Changes to a minibinder against a DUF4625 domain-containing protein from Sphingobacterium

Target sequence: MKKNILPLFTVISLLVFGSCSKDNPVPVTDQEELGTAELIFTEVKVEPHDDHFHYNDFEGAEKQSIKFTGKDLSAPANAHMHLHVGKTYRFELKATDFAGRPAEQTFIDSEEQHFAFWLNAPASSMKVIFADKKADKTRVKVGTVGYISVLKETNAFELRYIMRHLNPGVKSKIDLVNDIQNKDFTKFGGANDLDLKFEMHFVGEEHSH

Starting binder: MKKILEVEKDGKIIAQIFKENDEHPAALFRGKKGEMFFVLELSEEELIELLKEQNPEVLEEYLKAKKELE

In silico complex, binder last:
């Protein structure tokens, strides 16, 4: 062939396309973005047991959830949740990739680079603790599983759940107990993997109907 | 956890305050509307504010017990 310019440029273009890995089942394009997220709240009873406490399921417990969908992982229009003063709820994050595969475990697998924040609750209206476990049952604090105790009645407010991807070494600067509701969370360098917002209302017993 | 306070009223335990070595109290107590509050990993400020709202009698007993330990 007398002109090699076209074949050379074509080979260069093919080298750019050849950089894609199509055999890799780990976070390729179909796993790097979440398709859905869900926050699930289940009423629990807290019971003393010798030298520790259990969070127990029981018959008739409230269970509520909000599923976040679409490009921005938005709550359904007019979504509104009530939680009751004096109760404790287990929260659980569920997430799927675009293939519908569970994805929340990736935050736990990289626990040194993940921490959740619960924001916008009126001061002293709730207490949040984290109770995540690795596959080997080792306890960690990430925020995919935990408990919310509702302490005061509020007006309706926009509760915000952030899953933050932290820069290396940043998690050691976080108070894993006291910073969960820290509105200045951006001082912990990183970026947000999730930013879920929905309407919450902490209600007294007489408002439960 | 080590129980540091137990409050009894009318023959029933109405509050238990616990402390670990890490200075994060836990509290189990009956609220003003009959709720059973159980909250872990409280700061002392959070505990005082919660008891002030929900059960001032237990707050008074907590503060007495704290003062006697000092």
């Amino acid at each position: 062939m007398k002109k090699n310019i076209l074949p050379l440029f074509t080979v260069i273009s093919l080298l750019v396309f050849g950089s894609c890995s199509k055999d890799n089942p780990v976070p390729v394009t179909d796993q790097e973005e979440l398709g859905t997220a869900e926050l699930i709240f289940t009423e629990v009873k807290v019971e003393p047991h010798d030298d520790h406490f259990h969070y127990n399921d029981f018959e008739g417990a409230e269970k509520q959830s909000i599923k976040f969908t679409g490009k921005d992982l938005s709550a359904p229009a007019n979504a509104h949740m009530h939680l009751h003063v004096g109760k404790t709820y287990r929260f659980e994050l569920k997430a799927t990739d675009f293939a519908g595969r569970p994805a929340e475990q990736t935050f736990i697998d990289s626990e040194e680079q993940h921490f959740a924040f619960w924001l916008n609750a009126p001061a002293s209206s709730m207490k949040v603790i984290f109770a995540d476990k690795k596959a080997d049952k080792t306890r960690v604090k990430v925020g995919t599983v935990g408990y919310i105790s509702v302490l005061k009645e509020t007006n309706a407010f926009e509760l915000r759940y952030i899953m933050r991807h932290l820069n290396p070494g940043v998690k050691s600067k976080i108070d894993l107990v006291n910073d969960i509701q820290n509105k200045d969370f951006t001082k912990f360098g990183g970026a947000n993997d999730l930013d879920l917002k929905f309407e919450m209302h902490f209600v007294g017993e007489e408002h439960s109907h | 956890m080590k129980k540091i306070l137990e409050v009894e009223k009318d023959g029933k335990i109405i509050a238990q305050i616990f402390k670990e070595n890490d200075e994060h109290p836990a509290a189990l107590f009956r609220g003003k509307k009959g709720e059973m509050f159980f909250v872990l990993e409280l700061s002392e400020e959070e505990l005082i504010e919660l008891l002030k709202e929900q059960n001032p009698e237990v707050l008074e007993e907590y503060l007495k017990a704290k003062k006697e330990l000092e």

Every structure and outcome here is a computed prediction, and none rests on measurement.

1. What does Q54W do in the binder's first helix? Predicted binding is weaker. Gln54 only grazes the target's Val85 and Leu151, and with tryptophan the binder cannot be placed reliably. The large ring may not fit at this edge.

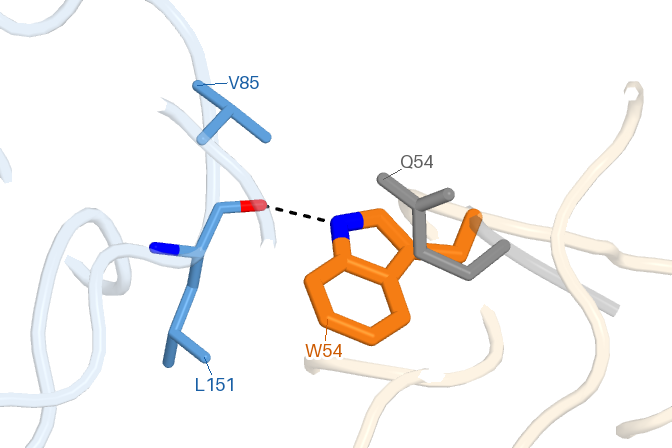
Q54W near target Val85 and Leu151, with the old side chain gray, the new one orange and target residues blue. In every panel, a dashed line is a polar contact in that particular model; some don't hold up in repeat predictions, and the text doesn't count them.

2. How does F37L fare in the fourth strand? It is predicted to impair binding. Phe37 rests against the target's Val85, Gly86 and Leu151, while the leucine mutant has no dependable pose. A flat ring probably covers this patch better than a smaller, branched side chain.

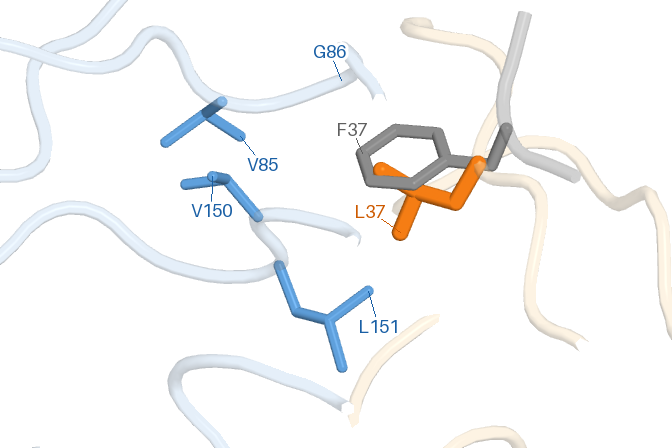
F37L beside target Val85, Gly86, Val150 and Leu151.

3. What comes of F38N/L40E/E45K? Predicted affinity is higher, and this mutant becomes the running best. Asn38 keeps the old phenylalanine's contact with target Val46 but gives up Phe53. In the binder's loop, Leu40 touches only target Tyr55, whereas Glu40 hydrogen-bonds to it and lies against Phe53, Tyr55 and Ile129. Position 45 has no lasting contact either way. The binder's Met1 also picks up target Asp51 and His52, and its Phe18 reaches Pro48. No single change can be credited.

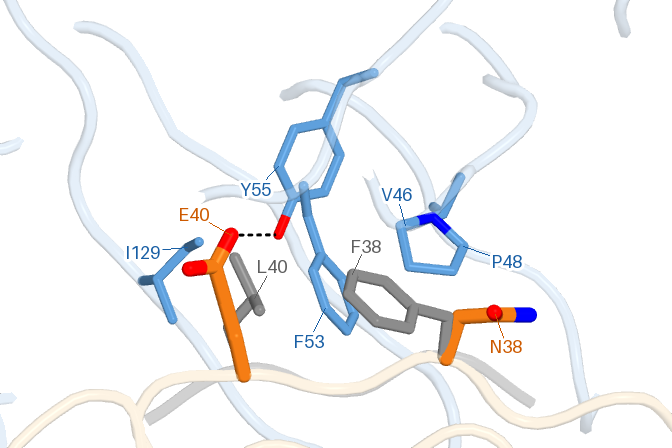
L40E and F38N among target Val46, Pro48, Phe53, Tyr55 and Ile129.

4. What about M36L, in the fourth strand? The result is a large predicted loss. Met36 merely brushes target Gly86, yet the leucine mutant cannot be positioned with confidence. So light a contact does not explain the outcome.

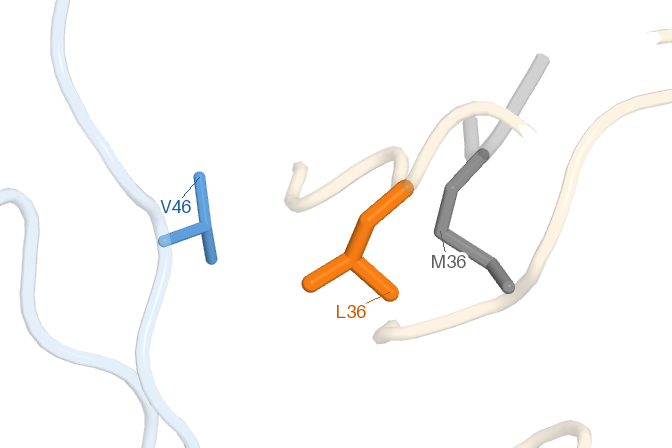
M36L with target Val46.

5. How does L28M play out in the third strand? Predicted binding is much stronger, making this the running best. Both side chains sit against target Pro48, so the contacts alone do not account for the gain. Longer, flexible methionine may fit the proline ring more closely.

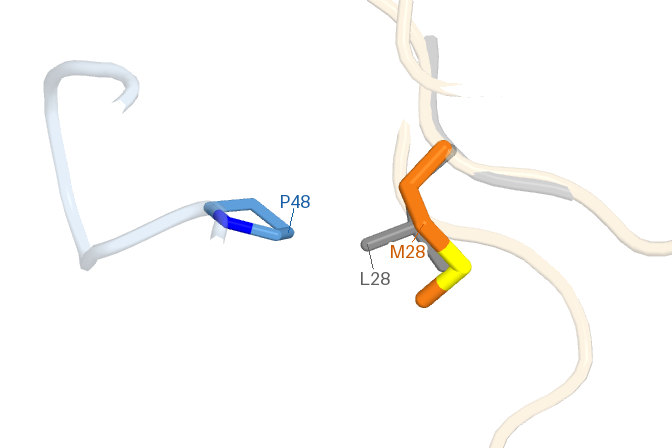
L28M next to target Pro48.

6. What follows from F18Y/N38R/V39I? Predicted affinity is lower. In the second strand, Phe18 lies on target Pro48 and Phe53, and tyrosine holds neither. Asn38 touches both Val46 and Phe53 in the running best, but arginine retains only Val46. Ile39 adds target Ser149 to valine's contact with Lys127. This mutant alone cannot show which change is responsible.

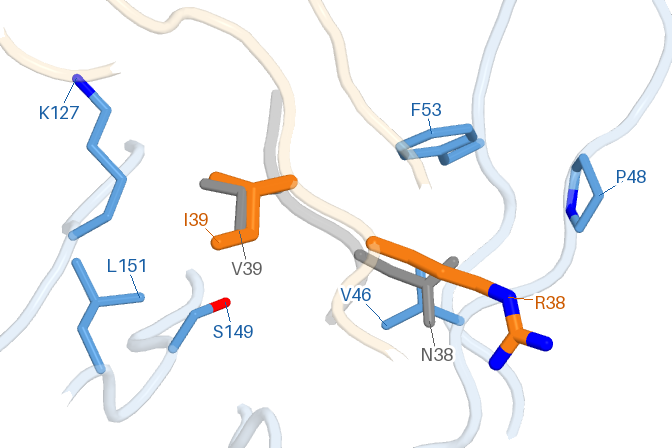
N38R and V39I with target Val46, Pro48, Phe53, Lys127, Ser149 and Leu151.

7. Where does E35Q/N38F/V58I leave the binder? Predicted binding is about the same, so the running best stays. The restored Phe38 adds target Pro48 and a backbone hydrogen bond to Ser149. Meanwhile, Glu35's packing on target Gly86 fades to a light touch with glutamine, and Glu40 loses target Ile129. Position 58 makes no steady contact. These effects may cancel, or each may matter little.

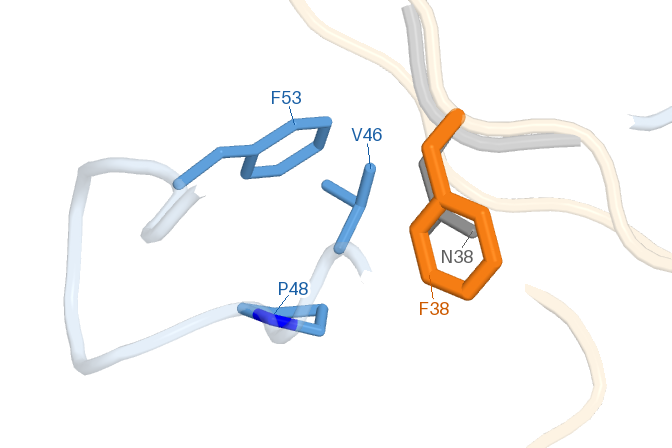
N38F beside target Val46, Pro48 and Phe53.

8. What does V58I do alone? Predicted affinity is essentially unchanged, and the change is not kept. Neither side chain at this second-helix position engages the target, although the binder's Val39 now touches target Ser149.

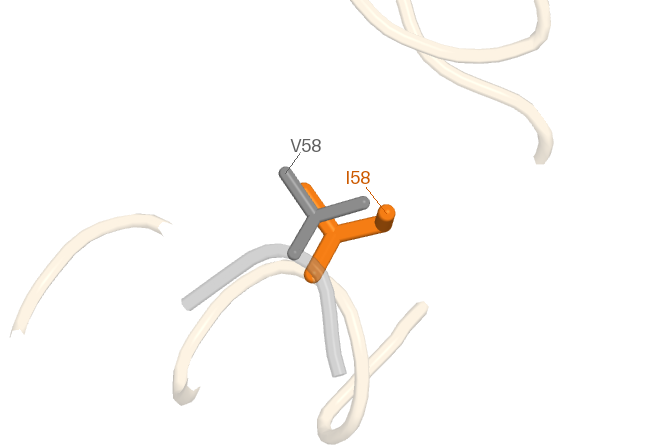
V58I, with no target residue close enough to draw.

9. How does M28V/E40F/Q54H turn out? Predicted binding is far weaker, with no trustworthy pose. In the running best, Met28 meets target Pro48, Glu40 hydrogen-bonds to Tyr55, and Gln54 skims Leu151. Valine has less reach and phenylalanine cannot make that bond, so either could contribute, as could the histidine.

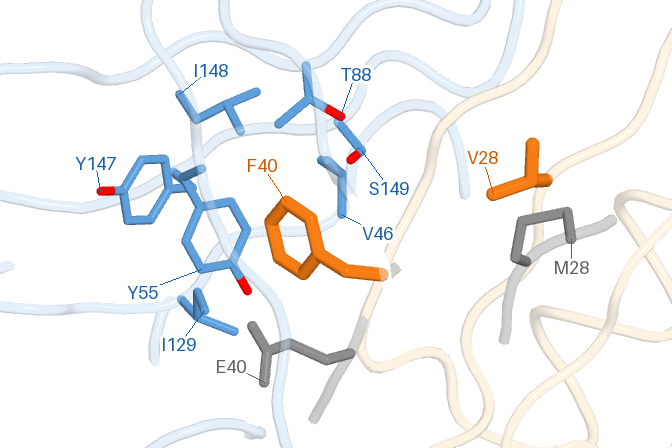
E40F and M28V with target Val46, Tyr55, Thr88, Ile129, Tyr147, Ile148 and Ser149.

10. What happens with Q16N/E41A/L42M? The mutant is predicted to impair binding severely, and its placement is uncertain. The binder's loop residue Glu41 forms a salt bridge with target Lys141, packs against Ile129 and Val177, and makes a backbone hydrogen bond to Lys127. Alanine lacks both its charge and its length, making that change a plausible cause. However, Leu42, against target Lys127, and Gln16, grazing Pro48, are replaced too.

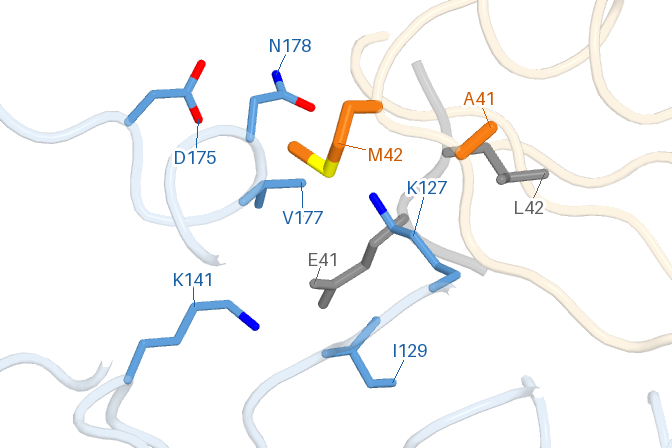
E41A and L42M, laid onto the earlier design's pose, with target Lys127, Ile129, Lys141, Asp175, Val177 and Asn178.

11. What is the effect of H24R/P25Y in the third strand? It brings a predicted gain and becomes the running best. Arg24 rests on target Val177 as histidine did, and position 25 has no steady contact before or after, so the contacts offer no explanation. Arginine might suit the nearby target Asp175, or removing proline might steady the strand, but neither change is tested alone.

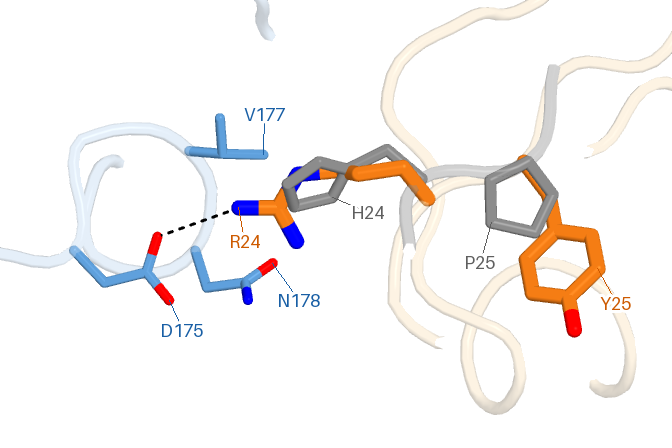
H24R and P25Y near target Asp175, Val177 and Asn178.

12. How does F18Y fare by itself? Predicted affinity is lower. As in mutant 6, the ring loses target Pro48 and Phe53, so this change could account for that earlier result. The added hydroxyl probably sits poorly against these nonpolar rings.

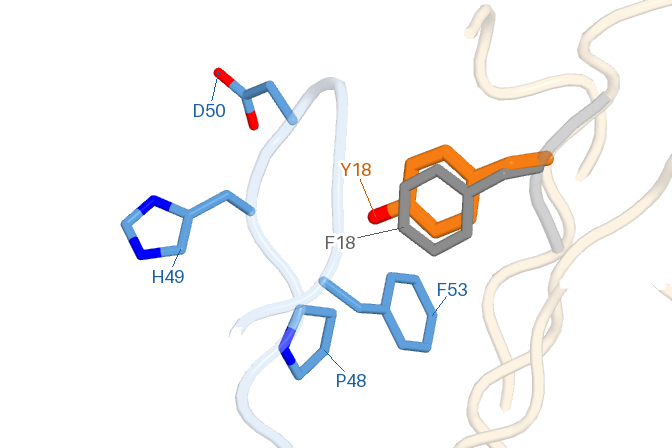
F18Y beside target Pro48, His49, Asp50 and Phe53.

13. What does E40V do in the loop? Predicted binding is much weaker. Valine still touches target Phe53 and Tyr55 and adds Val46, but the hydrogen bond to Tyr55 is gone and the binder shifts. Its Asn38 gains hydrogen bonds to the target backbone, while its Met28, Glu35 and Phe37 lose Pro48, Gly86 and Leu151, respectively. Glutamate's reach and polar tip likely help hold the pose.

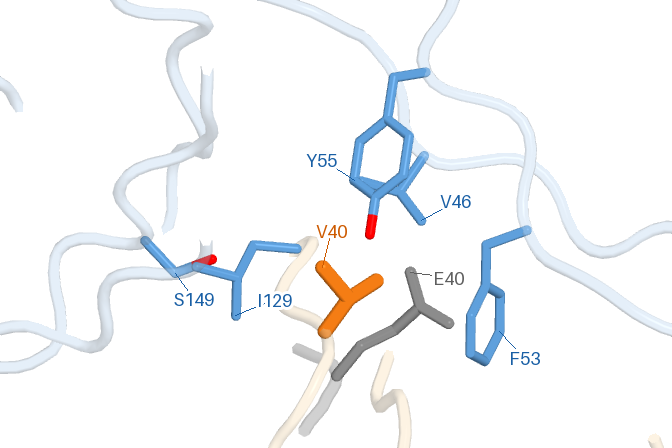
E40V among target Val46, Phe53, Tyr55, Ile129 and Ser149.

14. What about E41I, next door? A large predicted loss follows. Isoleucine keeps none of Glu41's contacts, including the salt bridge to target Lys141. The binder moves, bringing its Arg24 to target Phe53 and Tyr55 and pulling its Glu35 from Gly86 and Phe37 from Leu151. Together with mutant 10, this suggests that the glutamate anchors the loop.

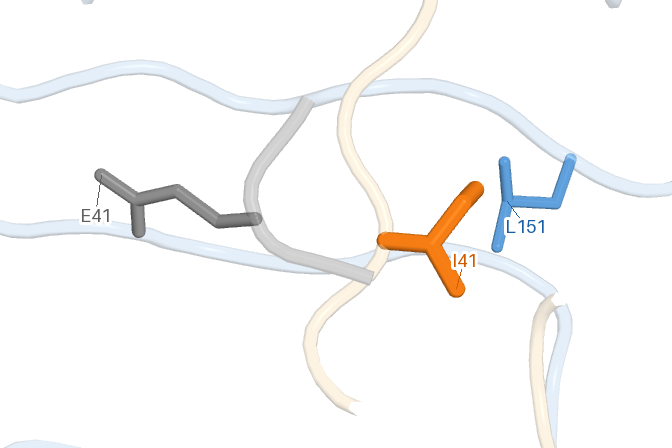
E41I near target Leu151, with the old binder laid onto the new pose.

15. What results from M28Y/F37Y/E40I? Predicted affinity is far lower. Tyr37 keeps phenylalanine's contacts and adds a hydrogen bond to the backbone of target Leu151. Ile40 spreads over target Val46, Tyr55, Thr88, Ile129 and Tyr147 and makes a backbone hydrogen bond to Ser149, but loses Phe53 and the bond to Tyr55. Tyr28 no longer holds target Pro48. The blame cannot be divided, but the added contacts evidently do not compensate.

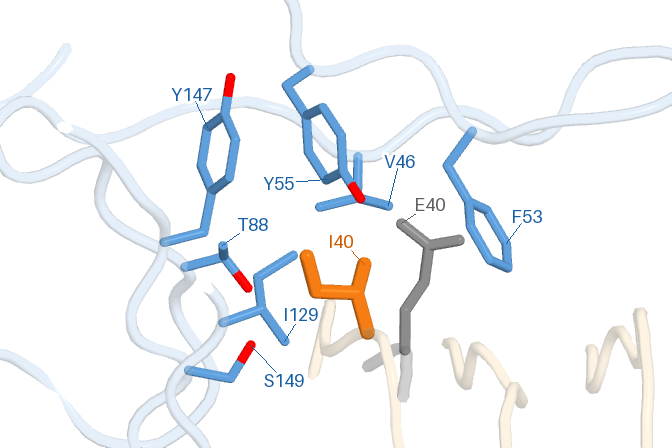
E40I with target Val46, Phe53, Tyr55, Thr88, Ile129, Tyr147 and Ser149.

The best design overall is mutant 11, carrying H24R/P25Y/L28M/F38N/L40E/E45K. Its interface is modelled confidently, and its predicted binding is much stronger than the starting binder's.

Final binder: MKKILEVEKDGKIIAQIFKENDERYAAMFRGKKGEMFNVEELSEKELIELLKEQNPEVLEEYLKAKKELE

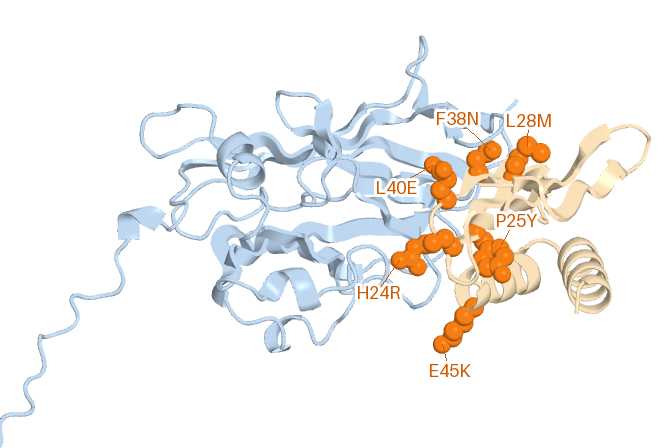
The whole final complex, with the target pale blue, the binder pale orange and side chains that differ from the start as orange spheres.

Against this target, the predictions favor well-fitted nonpolar side chains flanking an acidic loop. On the binder, Phe18 and Met28 suit target Pro48, with Phe18 also covering Phe53, and the ring of Phe37 suits Val85, Gly86 and Leu151. Glutamate is favored at 40, to hydrogen-bond with target Tyr55, and at 41, to pair with Lys141. Binder Lys33 and Glu46 form salt bridges with target Glu153 and Lys127 in the final model, though neither is varied.

The predictions disfavor tyrosine at binder position 18, leucine at 36 or 37, valine at 40, isoleucine at 41 and tryptophan at 54. Extra contacts appear to be of little use when the anchoring ones are lost.